Engineer: A phenylalanine sits in a loop at the heart of this site, with arginines nearby. The target is a bacterial PilZ domain-containing protein: MHFVKLRLRHNSIRMRLTRPEVEALASGTAVEESVAFGPGAEAVLAYGIECSDEASAADARFAGNRVVVSLPRTAAVHWAAGDEVSIEFTKMVGDGAELRVLIEKDFACLNPRRGEDEADMFPNPNAGTEC

The starting minibinder has 83 residues: NQELIRLYRLQQQYRQIYRQYGRQLEQAYQQQEQQGSRQVQQLIEELEEEEEDVNLELVRLYYEFRRELRRYLRQHGGQHQHQ

In silico complex, binder last:
């Protein structure tokens, strides 16, 4: 099972999700990963994505060593069922600064990856029309 | 239909970029097998990440082109009376 890929750069968050992870999100199951920097709960960074029936807008928060992106349930369901590759939004974080957030589906590459299992990735629509 | 032409040209440009990364990766994989090093492994990882980004852009362009084509056909050929 592939775990969500996370990139943090230039005050932005990028998460890339496999097909089972996108399906889990749309069904109401939070998707979460962690990075351990040492023993003990205080040395663990968690990051993930969830959806909410209560939310009217996408958001991203950091508290208690957890980076959490939240989506309205309807947005997650629509995205999971549709052909859009990504969801993108921004959050104003004070003093004119922005946090940019990009959530993407992880599509299989046309050139197979060495050493990676692509079974959980979204099938590439270009695979049948390689011109 | 200027938008369809623009999208088609973009697809061709990104396909060329994707093929270029594919060729560079093949060379890097061969170099790693012949003479493995941290520098070659780092190059492979960078190239793979860049190729993945281009791969996603090709997917976006595929669906954008399909949506625009459907829109165009509804405006200019919504009644094809075959069968």
């Amino acid at each position: 099972m592939h775990f969500v890929k996370l990139r943090l750069r230039h005050n932005s968050i990028r998460m890339r999700l496999t097909r089972p992870e996108v399906e889990a999100l749309a069904s109401g199951t939070a998707v979460e990963e962690s990075v351990a920097f040492g023993p003990g709960a205080e040395a663990v960074l968690a990051y993930g994505i969830e959806c909410s029936d209560e939310a009217s807008a996408a958001d991203a928060r950091f508290a208690g060593n957890r980076v959490v992106v939240s989506l309205p349930r309807t947005a997650a369901v629509h995205w999971a069922a549709g052909d859009e590759v990504s969801i993108e939004f921004t959050k104003m974080v004070g003093d004119g600064a922005e946090l940019r957030v990009l959530i993407e589906k992880d599509f299989a590459c046309l050139n197979p990856r060495r050493g990676e299992d692509e079974a959980d990735m979204f099938p590439n629509p270009n695979a049948g029309t390689e011109c | 239909n200027q938008e369809l032409i623009r999208l088609y040209r973009l697809q061709q440009q990104y396909r060329q970029i994707y093929r270029q990364y594919g060729r560079q990766l093949e060379q890097a994989y061969q170099q790693q097998e012949q003479q493995g090093s941290r520098q070659v492994q780092q190059l492979i990882e960078e190239l793979e990440e860049e190729e993945e980004d281009v791969n996603l852009e090709l997917v976006r362009l595929y669906y954008e082109f399909r949506r625009e084509l459907r829109r165009y056909l509804r405006q200019h050929g919504g009644q094809h009376q075959h069968q």

Analyst: Every structure here, and every gain, loss or tie, is computed rather than measured. Edits carry forward only when a design beats the incumbent, the best so far.

Engineer: Does E33A/Y62P make a stronger or weaker binder?

Analyst: Weaker, by prediction. Binder E33 in helix 1 loses its salt bridge to target R114, and position 62 in helix 2 stops touching target P125. Proline may also distort the helix.

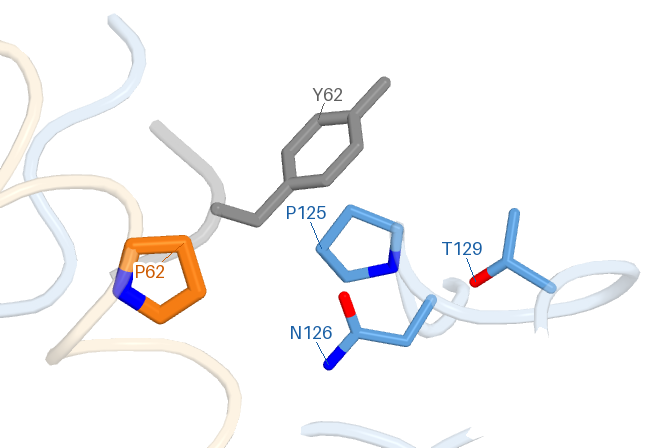
Y62P near target P125, N126 and T129, with the old side chain gray, the new orange and target residues blue. The close-ups each come from a single predicted structure, whose polar contacts are dashed; some don't hold up in repeat predictions, and the text doesn't count them.

Engineer: Is E52P/N55F beneficial, detrimental or neutral?

Analyst: Severely detrimental in the model. In helix 2, E52 pairs with target R16 and R113, while N55 hydrogen-bonds to target N124 and the A108 backbone. Neither replacement offers that chemistry, and no reliable binding arrangement emerges.

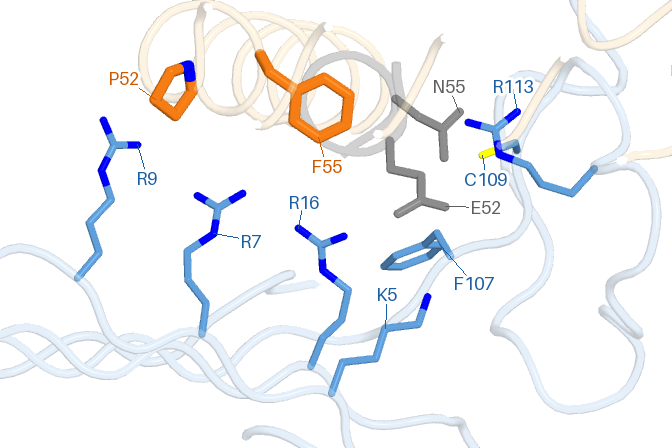
E52P/N55F laid onto the incumbent's pose, near target R16, F107, C109 and R113.

Engineer: Does R15M/Y63F match, exceed or fall short of the incumbent?

Analyst: It exceeds it in predicted binding, and both edits stay. In helix 1, R15 only grazes the target, whereas M15 rests against target L110. In helix 2, F63 keeps tyrosine's contacts with target D83 and P125 and adds F107. Binder R19 also gains a hydrogen bond to the target's E130 backbone. Better nonpolar packing plausibly helps at either position.

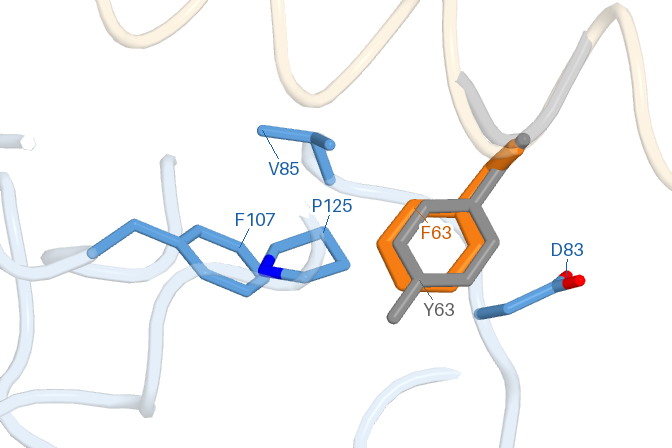
Y63F beside target D83, V85, F107 and P125.

Engineer: What would you expect from Y29L/L56T?

Analyst: Expect roughly unchanged binding. Binder position 29 lets go of target R114, and the smaller T56 gives up leucine's packing against target R16, E104 and F107. Binder E48 also loses target R113. New bonds from binder E52 to target K5 and binder N55 to the target's F107 backbone may compensate.

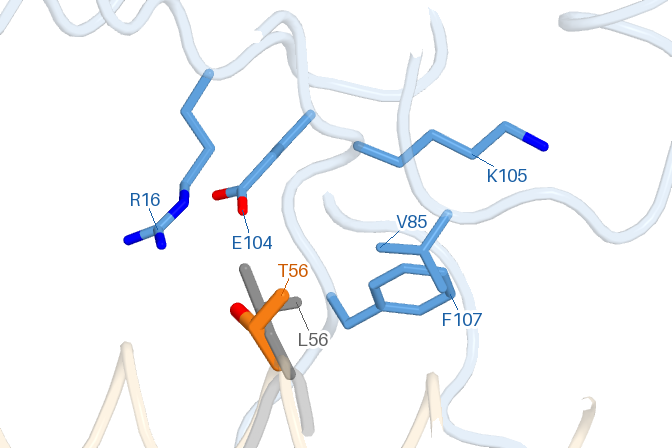
L56T near target R16, V85, E104 and F107.

Engineer: Would E51D/N55L bind more or less strongly?

Analyst: Less strongly, the model says. Binder D51 keeps the salt bridge to target R113 but drops the hydrogen bond to N111. Binder L55 touches target L110, yet its hydrocarbon side chain cannot replace asparagine's hydrogen bonds. Binder M15 and R19 lose their new contacts too.

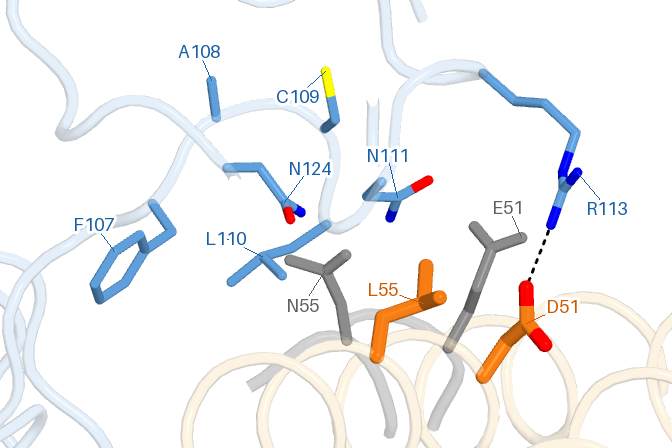
E51D/N55L near target A108, L110, N111, R113 and N124.

Engineer: Which label fits R66Q/H80F?

Analyst: Neutral, as computed. Binder R66 in helix 2 gives up a salt bridge to target D83, suggesting that pairing is dispensable. Binder position 80, in a loop, makes no lasting contact with either side chain.

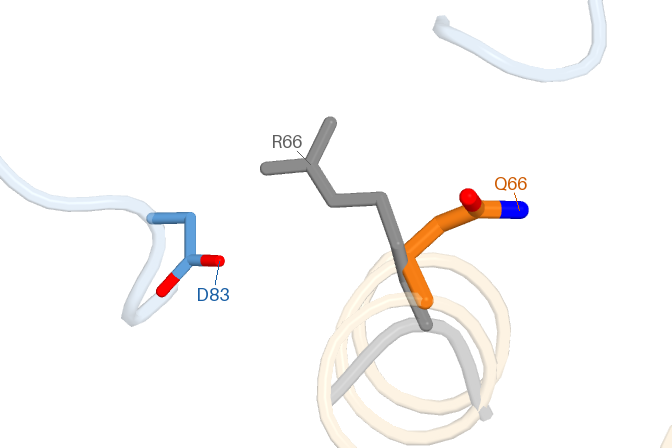
R66Q beside target D83.

Engineer: How does L58P/Y62A measure up to the incumbent?

Analyst: Its predicted binding falls far short. Binder A62 still touches target P125, and P58 gains a backbone hydrogen bond to target N126, which leucine only skims. However, salt bridges from binder E52 to target R113 and binder D53 to target R16 disappear. Proline may be disturbing helix 2 beyond its own position.

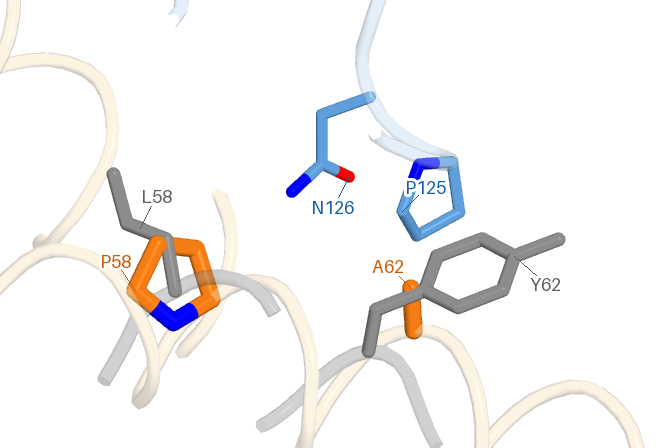
L58P/Y62A beside target P125 and N126.

Engineer: What should I expect with E33Q/F63L?

Analyst: Expect weaker binding, likely. Uncharged binder Q33 loses target R114. Binder L63 merely brushes target D83 and V85, without the ring's packing against F107 and P125. Either loss could be responsible.

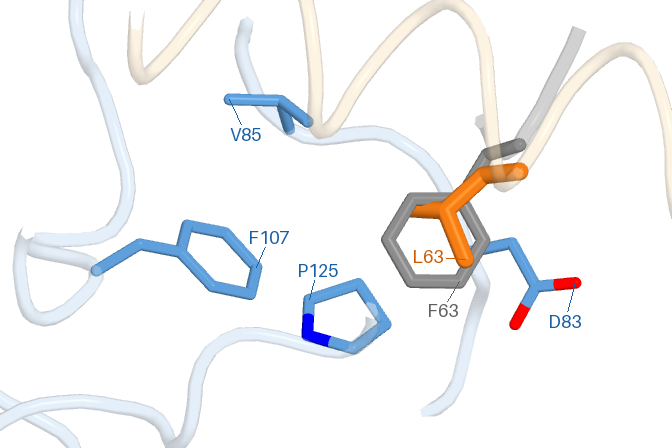
F63L near target D83, V85, F107 and P125.

Engineer: Stronger or weaker with Y18H/V59D?

Analyst: Much weaker in the prediction, with no dependable placement on the target. Binder Y18 in helix 1 lies against target L110 and N111 and hydrogen-bonds to their backbone, which histidine may not reach. Binder V59 nestles among target V85, F107 and P125, where burying aspartate's charge is probably costly.

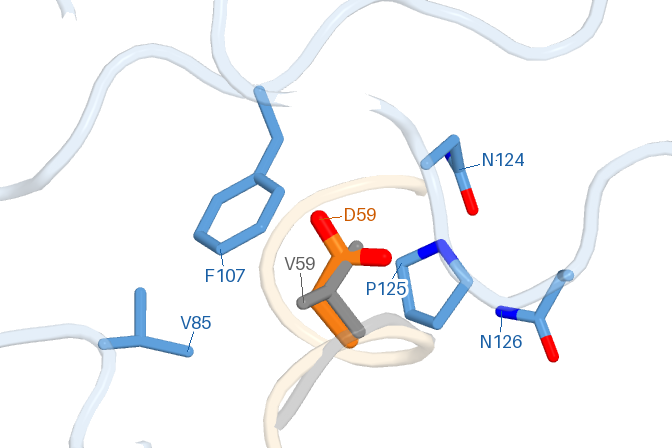
V59D laid onto the incumbent's pose, near target V85, F107 and P125.

Engineer: How would you label E52Y/N55Y?

Analyst: Strongly detrimental, by prediction, and the model cannot place the binder with confidence. Bulky tyrosines may crowd the target loop around C109, while removing binder E52's charge and N55's compact hydrogen-bonding amide.

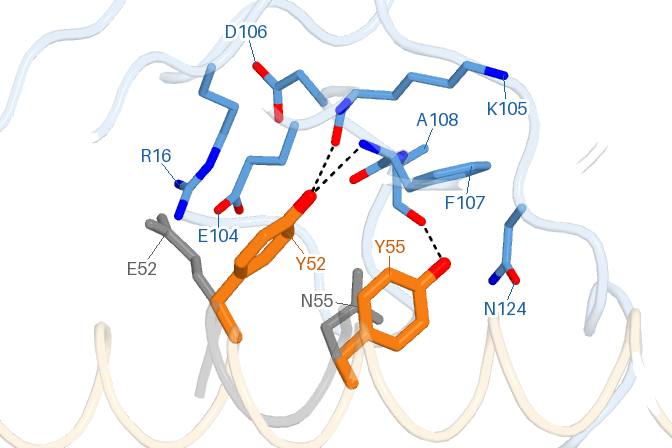
E52Y/N55Y with target R16, F107, A108 and N124.

Engineer: Does E48D/E52P retain, exceed or trail the incumbent's binding?

Analyst: It is predicted to trail badly, with no trustworthy bound structure. Binder E48 and E52 both pair with target R113. Aspartate keeps the charge with less reach, while proline removes a charge and may kink helix 2.

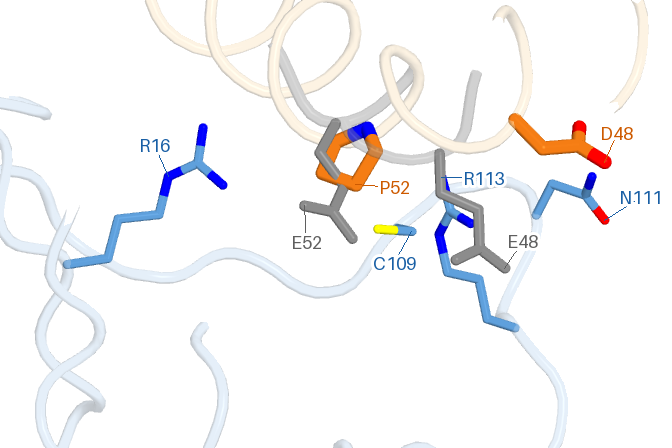
E48D/E52P with target R16, C109, N111 and R113.

Engineer: What is your expectation for E48R/E51Q?

Analyst: Expect stronger binding, probably, so this becomes the incumbent. Binder position 48 trades its salt bridge with target R113 for one with E116. Binder Q51 only grazes target R113 and loses glutamate's bond to N111. Binder N55 swaps a backbone partner, target L110 for F107. The target loop carries both charges, so a less acidic binder face may suit it.

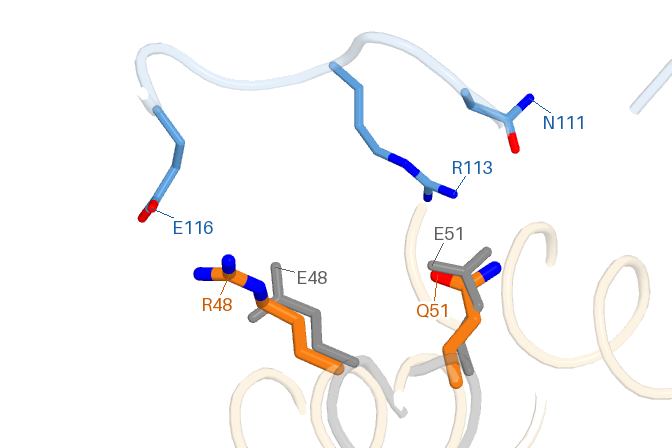
E48R/E51Q beside target N111, R113 and E116.

Engineer: Would you call E52D/L56Q stronger or weaker?

Analyst: Stronger, as modelled, and both edits carry forward. Binder D52 pairs with target R113 instead of R16. Binder Q56 preserves leucine's packing against target R16 and F107, and hydrogen-bonds to E104 and the backbone of K105 and F107. Its amide seems to satisfy polar groups that leucine cannot, though D52 may share the credit.

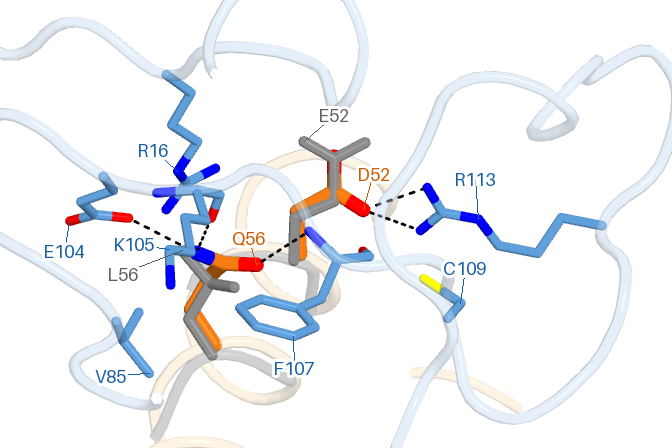
E52D/L56Q near target R16, E104, K105, F107 and R113.

Engineer: Is Y18G/R67E helpful, harmful or neutral?

Analyst: Very harmful to predicted binding. Binder G18 loses tyrosine's contacts with target L110, N111 and C131, and its neighbours M15 and R19 lose contacts too. Binder E67 gives up only a glancing touch on target D83, so the missing ring, perhaps with a looser helix 1, is the likelier cause.

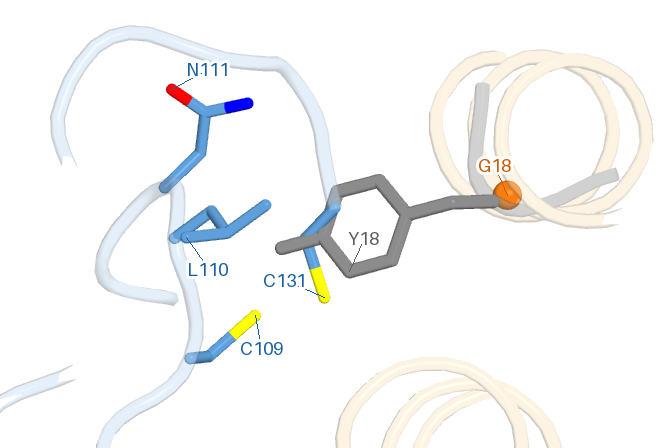
Y18G near target C109, L110, N111 and C131.

Engineer: Where does L25K/E26A stand against the incumbent?

Analyst: Far below it in computed binding, with no convincing complex. In helix 1, E26 pairs with target R114, and L25 sits at the edge of target R113. Removing an acid and adding a positive charge beside these arginines plausibly turns attraction into repulsion.

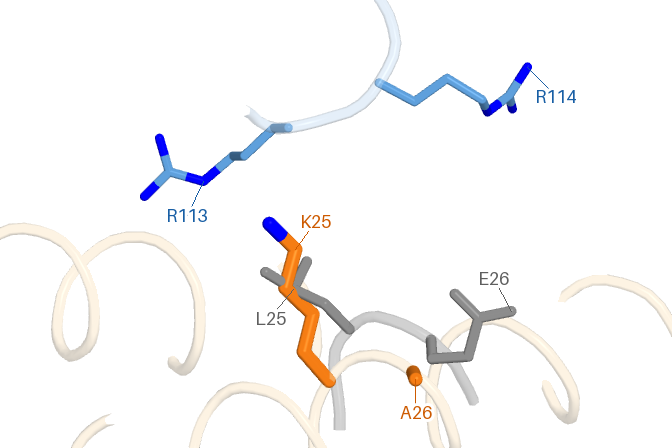
L25K/E26A with target R113 and R114.

Engineer: What would you anticipate from R48M/N55M?

Analyst: Expect much weaker binding. Binder M48 still lies against target R113 and E116 but cannot form the salt bridge. Binder M55 touches target C109 and L110 but forfeits hydrogen bonds to F107, A108 and N124. Packing apparently cannot cover these combined polar losses.

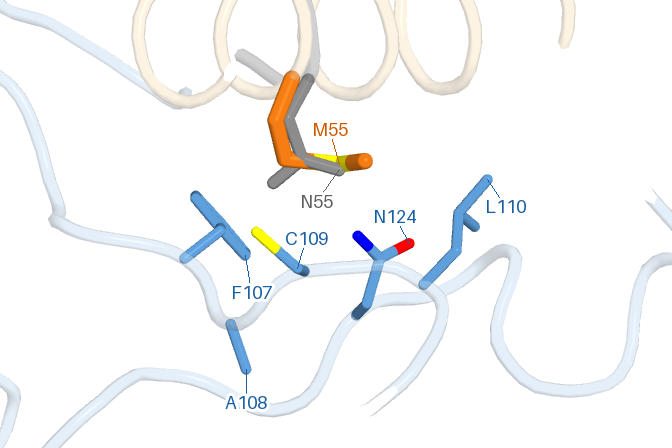
N55M near target F107, A108, C109, L110 and N124.

Engineer: Which design comes out best overall?

Analyst: The one carrying R15M/E48R/E51Q/E52D/L56Q/Y63F. It is predicted to bind far better than the start, with a confidently modelled interface: NQELIRLYRLQQQYMQIYRQYGRQLEQAYQQQEQQGSRQVQQLIEELREEQDDVNQELVRLYFEFRRELRRYLRQHGGQHQHQ

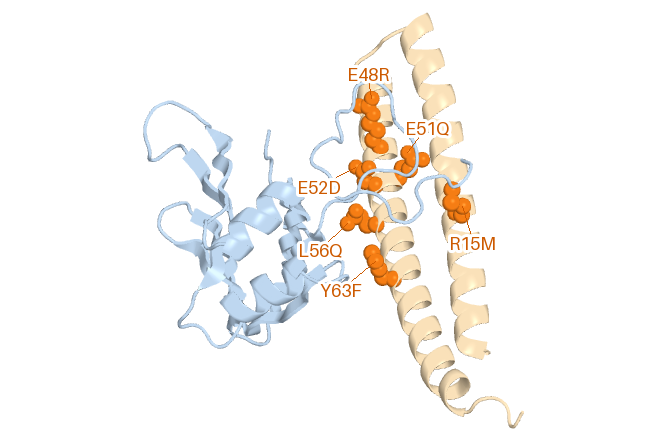
The final complex, with the target pale blue, the binder pale orange and side chains that differ from the start as orange spheres.

Engineer: What does this target want from a binder?

Analyst: The edits come in pairs, so individual roles are inferred. The predictions favor nonpolar binder V59 and F63 against target F107 and P125, with binder M15 and aromatic Y18 covering target L110. They favor amides at binder positions 55 and 56 to hydrogen-bond with the target backbone around F107. Every design replacing N55 fares worse.

They also favor locally matched charges: binder E26 and E33 for target R114, binder D52 for target R113, binder D53 for target R7, R14 and R16, and binder R48 and R60 for target E116 and E104, respectively. They disfavor proline in helix 2 and, on the binder's contact face, bulky or greasy side chains at 55, a buried acid at 59, loss of Y18, and a more positive patch at 25 and 26.